# Designing a nanobody against bacterial mannose-6-phosphate isomerase

Target sequence: MISGRRGCSFFTPVNYSQQLAYMHHPVGKIIESHLHEPVPREVIYTQEVLLVKRGKLRVDFYDDSQRFLESRILSGGDVILLASGGHGFEVLEEVEMIEVKQGPYAGDQDKTRFNGVSTEDGN

Starting nanobody, numbered sequentially along its chain: QVQLVESGGGSVQAGGSLRLSCAASGSTSLILVMGWFRQAPGKEREGVAALITAIGTTYYADSVKGRFTVSLDNAKNTVYLQMNSLKPEDTALYYCAASGILIISKEHLQVYNYWGQGTQVTVSA

Structure prediction before any mutation:
């Protein structure tokens, strides 16, 4: 798997607005001091990363036509990048997780809600 | 929206080779992983090979290691499956798949949200 790879491995193409990398450095490695200058960027997609710290989270995946594809259960130590497609969540065991999501915050402007496999409400 | 079109399937005798191609079109910048699956009659679909597009890391099913090679031409948004030393057991409908989802886990949890229609590979004894 990816665990244990040395250096820096980016999982995302350079043009993604949300970048994800794995880093594994030895003692003594120095990353040169720097600061980031403002750079204008055009951002279209709301991409997000979830890091599950503990618990069990079922993720339900959908295609671009909102049709159910399959589910996966994430647990402590798992990381997921959601760049496309629809998804829904159900907590199966009390979950603590960190979410990193493309900003600025757009309220409800950046999503379409629909009935998935978790809802009993119907529509 | 991403569309995948496979090509290169056909009939070949055991020991032969084929190269499958899968051209991706549409919102191809959303693709993080591309892979190949196959389904023989009466069997469940199984993963064959996969590639993380940004770093080129590849994964193979044990049954095809050393015989099959997956590769990517980024300029053409096309993934290839080179199949060598083909066996009758490789007879199947081969699907290209792509994903805008990446799961990093100790478990094998990868999910694909875009699928092609498949290309037939038939290997005769």
């Amino acid at each position: 798997m990816i665990s244990g790879r040395r250096g820096c491995s980016f999982f995302t193409p350079v043009n993604y607005s949300q970048q994800l990398a794995y880093m594994h450095h030895p003692v003594g490695k120095i990353i040169e001091s720097h600061l980031h200058e403002p750079v204008p960027r055009e951002v279209i997609y709301t991409q997000e990363v979830l890091l599950v710290k503990r618990g069990k989270l079922r993720v339900d995946f959908y295609d671009d036509s909102q049709r159910f594809l399959e589910s996966r259960i994430l647990s402590g130590g798992d990381v997921i990048l959601l760049a496309s497609g629809g998804h829904g969540f159900e907590v199966l065991e009390e979950v603590e997780m960190i979410e990193v999501k493309q900003g600025p915050y757009a309220g409800d402007q950046d999503k379409t809600r629909f009935n998935g496999v978790s809802t009993e409400d119907g529509n | 929206q991403v569309q995948l079109v496979e090509s290169g399937g056909g009939s070949v005798q055991a020991g032969g080779s084929l190269r499958l191609s899968c051209a991706a079109s549409g919102s191809t910048s959303l693709i993080l992983v591309m892979g190949w699956f196959r389904q023989a009659p009466g069997k469940e679909r199984e993963g064959v090979a996969a590639l993380i597009t940004a770093i080129g890391t590849t994964y193979y099913a044990d049954s095809v290691k050393g015989r099959f090679t997956v590769s990517l031409d980024n300029a053409k948004n096309t993934v290839y499956l080179q199949m060598n030393s083909l066996k009758p057991e490789d007879t199947a409908l081969y699907y290209c798949a792509a994903s805008g989802i990446l799961i990093i886990s100790k478990e094998h949890l990868q999910v694909y949200n875009y699928w092609g229609q498949g290309t037939q590979v038939t290997v005769s004894a």

All structures and binding effects described here are computed predictions, not measurements.

## CDR1 and the neighbouring loops

Step 1. What happens when the binder takes L to F at position 30, Y to K at 59, L to F at 109 and Y to W at 114?

Prediction: The variant underperforms the starting design in silico. Binder F30 keeps leucine's contacts, but in CDR3, position 109 stops packing against target R72, and positions 113 and 114 lose their hydrogen bonds to target S84. These losses may outweigh new CDR2 packing against target M1.

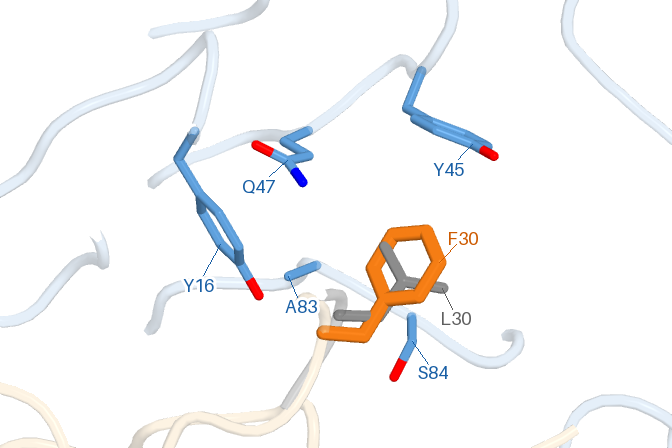
L to F at binder position 30, with the old side chain gray, the new one orange and target residues including Y16, Y45 and S84 blue. Each close-up shows one of several predicted models, with close polar atoms joined by dashes; the description keeps to bonds found in a majority of the models.

Step 2. What about S to F at position 29, L to I at 30, I to L at 55 and V to P at 111?

Prediction: The modelled interface deteriorates relative to the start. Binder F29 reaches target Y45 as position 30 leaves it, and neither 109 nor 111 still packs against target R72. Gains such as a hydrogen bond from binder H108 to target D78 apparently do not compensate.

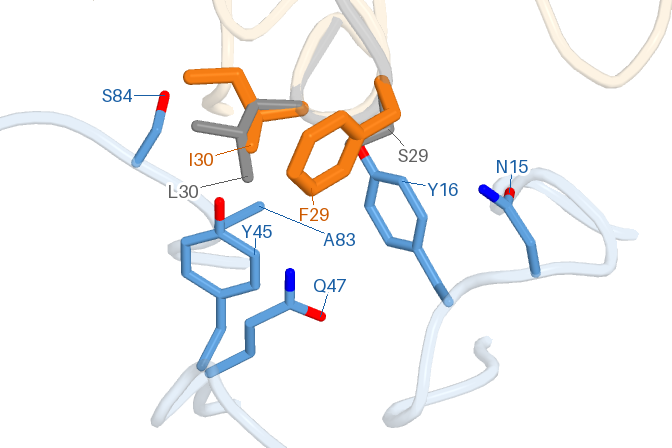
S to F at position 29 and L to I at 30, beside target Y16 and Y45.

Step 3. How do S to N at position 29, L to T at 30 and 32, and L to V at 109 fare?

Prediction: They come out far behind the start, with no reliably modelled complex. Binder L30 and L32 normally lie against target Y45, Y16 and L81, a largely hydrophobic surface that smaller, polar threonines may cover poorly.

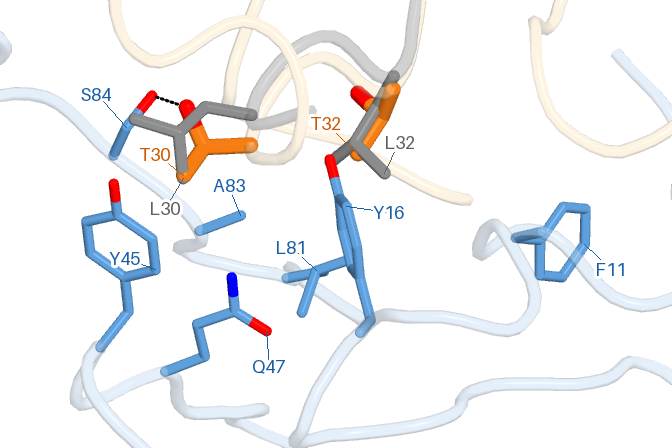
L to T at positions 30 and 32, near target Y16, Y45 and L81.

Step 4. What follows from S to P at position 27, L to T at 32, and I to L at 52 and 104?

Prediction: The combination is expected to hurt, so the start remains the best design so far. Binder T32 still meets target Y16 but loses T12 and L81. Added packing by binder L104 against target V79 seems insufficient to offset this.

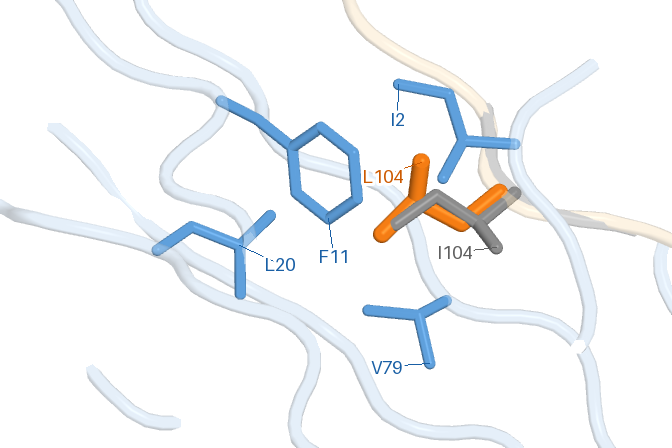
I to L at position 104, beside target F11 and V79.

## Around target Y16 and S84

Step 5. What is the effect of L to I at position 32, T to S at 57, G to Q at 100 and N to I at 113?

Prediction: The modelled interface improves, and all four mutations carry forward. In CDR3, binder Q100 adds a side chain that rests against target A83 and S84 and hydrogen-bonds to S84. Binder I113 trades bonds with target S84 for hydrophobic contact with L69. Binder I32 gains target F11 and P13 while leaving L81, and binder S57 keeps the bond to target R5. No single mutation can take the credit.

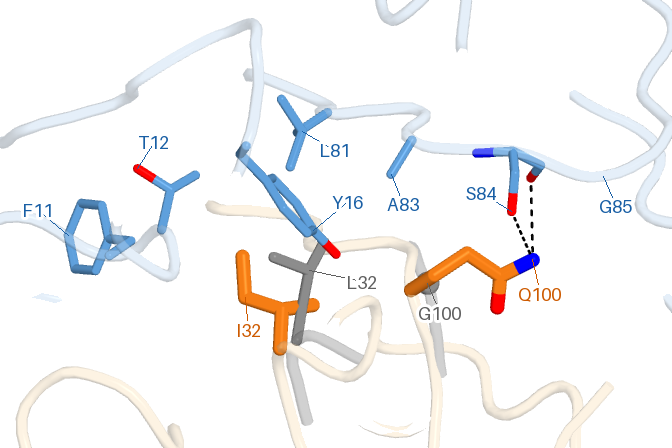
L to I at position 32 and G to Q at 100, with target F11, Y16, A83 and S84.

Step 6. What comes of L to V at position 30, K to D at 106, V to I at 111 and Y to H at 114?

Prediction: This variant greatly underperforms the step 5 design in silico, and its placement is uncertain. Valine may be too short to reach target Y45, while binder D106 could put negative charge near target D78.

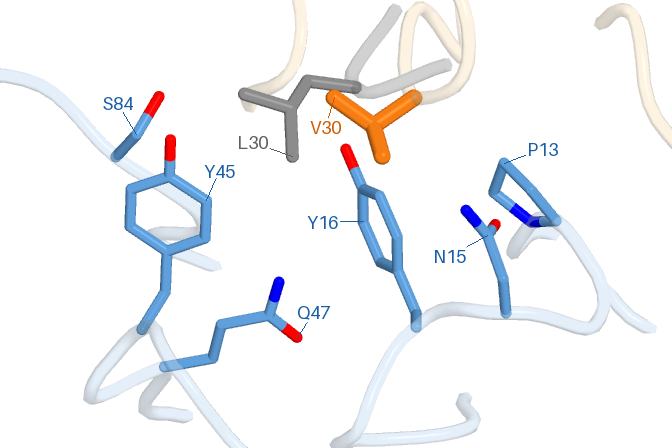
L to V at position 30, near target Y16 and Y45.

Step 7. And L to D at position 30, S to F at 57, K to E at 106 and Y to I at 112?

Prediction: These are expected to hurt badly, and no dependable structure emerges. Plausibly, charged binder D30 is ill suited to packing against target Y45, and the phenylalanine side chain at 57 cannot hydrogen-bond to target R5.

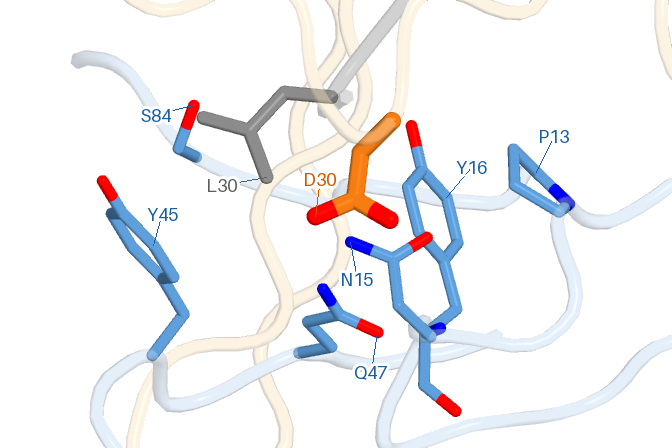
L to D at position 30, overlaid on the earlier design's pose near target Y16 and Y45.

Step 8. Where do L to Q at position 30, S to Q at 105, K to L at 106 and Y to F at 114 lead?

Prediction: The variant falls far behind the best design so far, without a trustworthy binding arrangement. Hydrogen bonds from binder S105 to target D78 and from binder Y114 to target D64 may suffer, since both hydroxyl groups disappear.

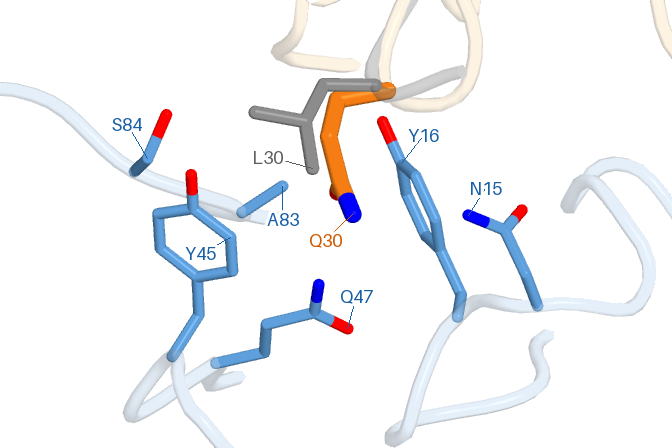
L to Q at position 30, overlaid on the earlier design's pose near target Y16, Y45 and A83.

## CDR2 and CDR3 along target F11 and the strands

Step 9. How does the design respond to L to I at position 30, Y to A at 59, L to Y at 102 and L to K at 109?

Prediction: It outperforms the step 5 design in silico and becomes the best design so far. Binder I30 and Y102 preserve their predecessors' contacts, while K109 keeps a backbone bond to target R72 but loses the packing. Target M1 now nestles against binder A50, I52 and A59, perhaps because removing the bulky tyrosine makes room.

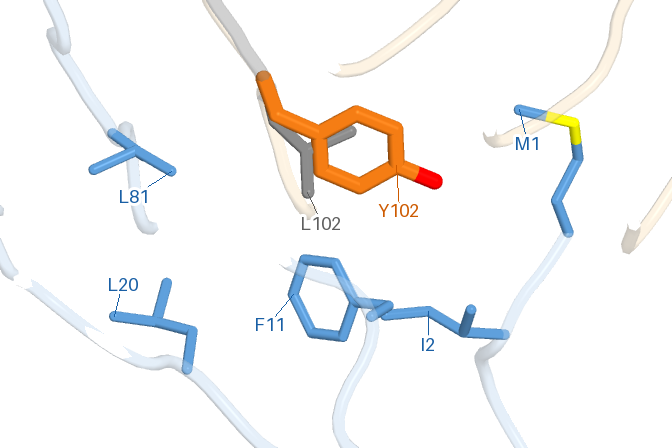
L to Y at position 102, with target M1, F11 and L81.

Step 10. What does H to P at position 108 do alone?

Prediction: It comes out ahead and is kept. Binder H108 packs against target I73 and bonds to its backbone, whereas proline makes no lasting contact, so its own contacts do not explain the gain. Proline may stiffen CDR3 in a useful shape: in the resulting model, neighbouring K109 forms a salt bridge with target D78.

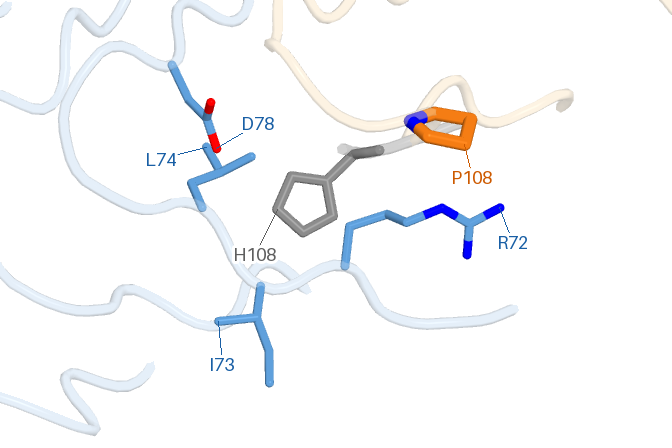
H to P at position 108, near target R72, I73 and D78.

Step 11. What about I to N at position 55, I to R at 104, S to I at 105 and Q to R at 110?

Prediction: The modelled interface deteriorates sharply from step 10, leaving the binder's position unresolved. Polar or charged residues replace the isoleucines against target F11, and binder 105 loses its hydroxyl for target D78. Either mismatch could contribute.

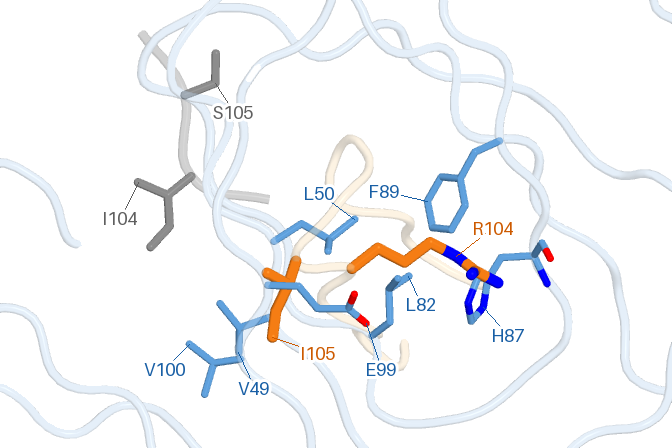
I to R at position 104 and S to I at 105, overlaid on the earlier design's pose with target V49, L82 and F89.

## The target loop from F11 to Y16 and its surroundings

Step 12. How do I to M at position 30, I to F at 52, A to L at 54 and Y to V at 112 perform?

Prediction: They are expected to hurt considerably, and the complex cannot be modelled with confidence. Binder I52 and A54 already touch target F11, so larger replacements may crowd it.

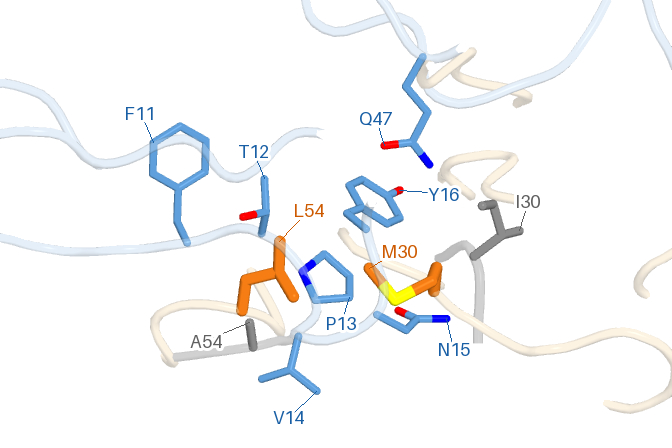
I to M at position 30 and A to L at 54, overlaid on the earlier design's pose near target F11, T12 and Y16.

Step 13. What results from I to N at position 30, I to L at 32, Q to G at 100 and K to L at 109?

Prediction: The variant comes out far behind the best design so far. Binder N30 keeps its backbone bond but no longer packs against target Y16, Y45 or A83. Binder G100 gives up side-chain contacts with target A83 and S84, and binder L109 loses the salt bridge to target D78. All may play a part.

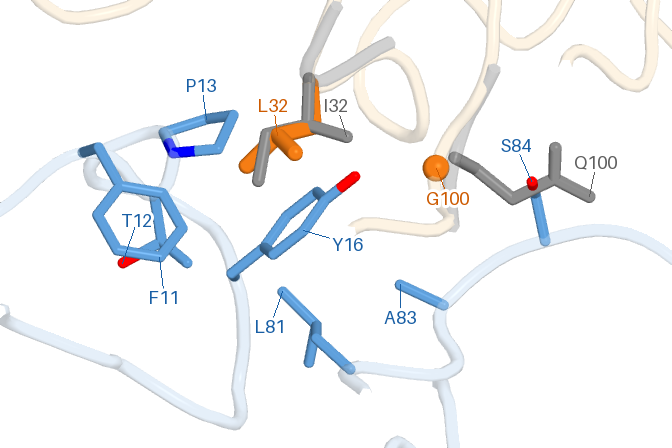
Q to G at position 100 and I to L at 32, with target F11, Y16, A83 and S84.

Step 14. What if the only mutation is Q to S at position 100?

Prediction: It underperforms heavily in silico, with no credible placement on the target. Serine is probably too short to reproduce glutamine's contacts with target A83 and S84. Length is only a partial explanation, since glycine here still allows a defined complex.

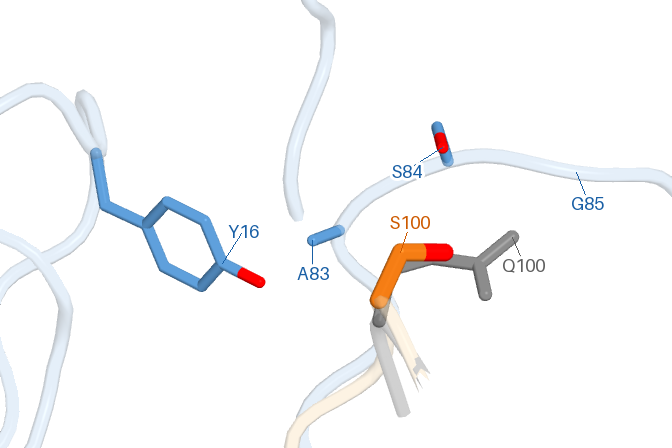
Q to S at position 100, overlaid on the earlier design's pose beside target A83 and S84.

Step 15. What does S to M at position 29 change?

Prediction: The modelled interface deteriorates, and the mutation is dropped. Binder M29 rests against target N15 instead of hydrogen-bonding to it, and binder I30 loses packing with target Y16 and A83. A small polar residue may seat CDR1 better.

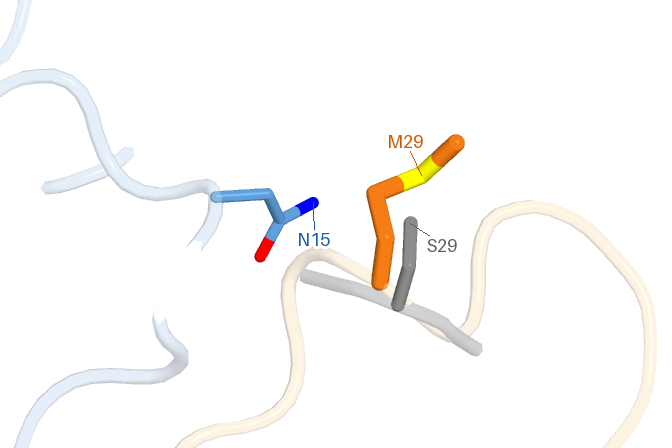
S to M at position 29, beside target N15.

## The whole interface

The best design overall combines the mutations of steps 5, 9 and 10. It comes out far ahead of the start in the prediction, with a confidently modelled interface.

Final sequence: QVQLVESGGGSVQAGGSLRLSCAASGSTSIIIVMGWFRQAPGKEREGVAALITAIGSTAYADSVKGRFTVSLDNAKNTVYLQMNSLKPEDTALYYCAASQIYIISKEPKQVYIYWGQGTQVTVSA

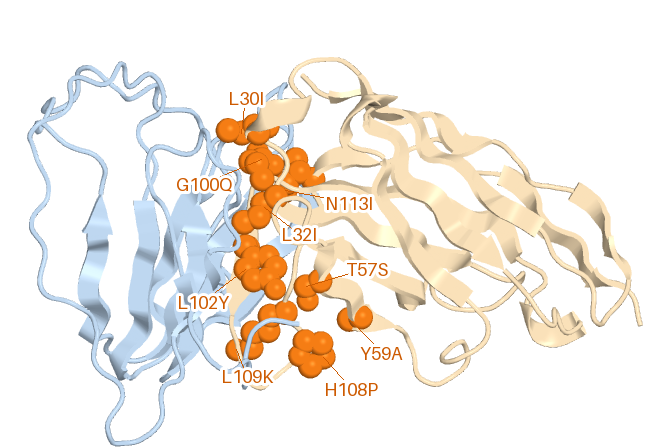
The final complex, with the target pale blue, the binder pale orange and side chains that differ from the start as orange spheres.

The predictions favor a CDR3 that pairs its backbone with target V79, L81 and A83, while hydrophobic side chains at binder 101 to 104 cover target F11, F61 and I80. Single mutations give the clearest support to binder Q100, P108 and S29.

Less directly, they favor leucine or isoleucine at binder 30 and 32 around target Y16, and compact nonpolar CDR2 residues around target M1 and F11. They also favor polar partners for the target's charges: binder S57 for R5, S105 and K109 for D78, and Y114 for D64.

They argue against shortening binder Q100 or enlarging S29. On the weaker evidence of combined mutations, they also disfavor polar residues at 30, 32, 55 and 104, added bulk at 52 and 54, and acidic residues at 106.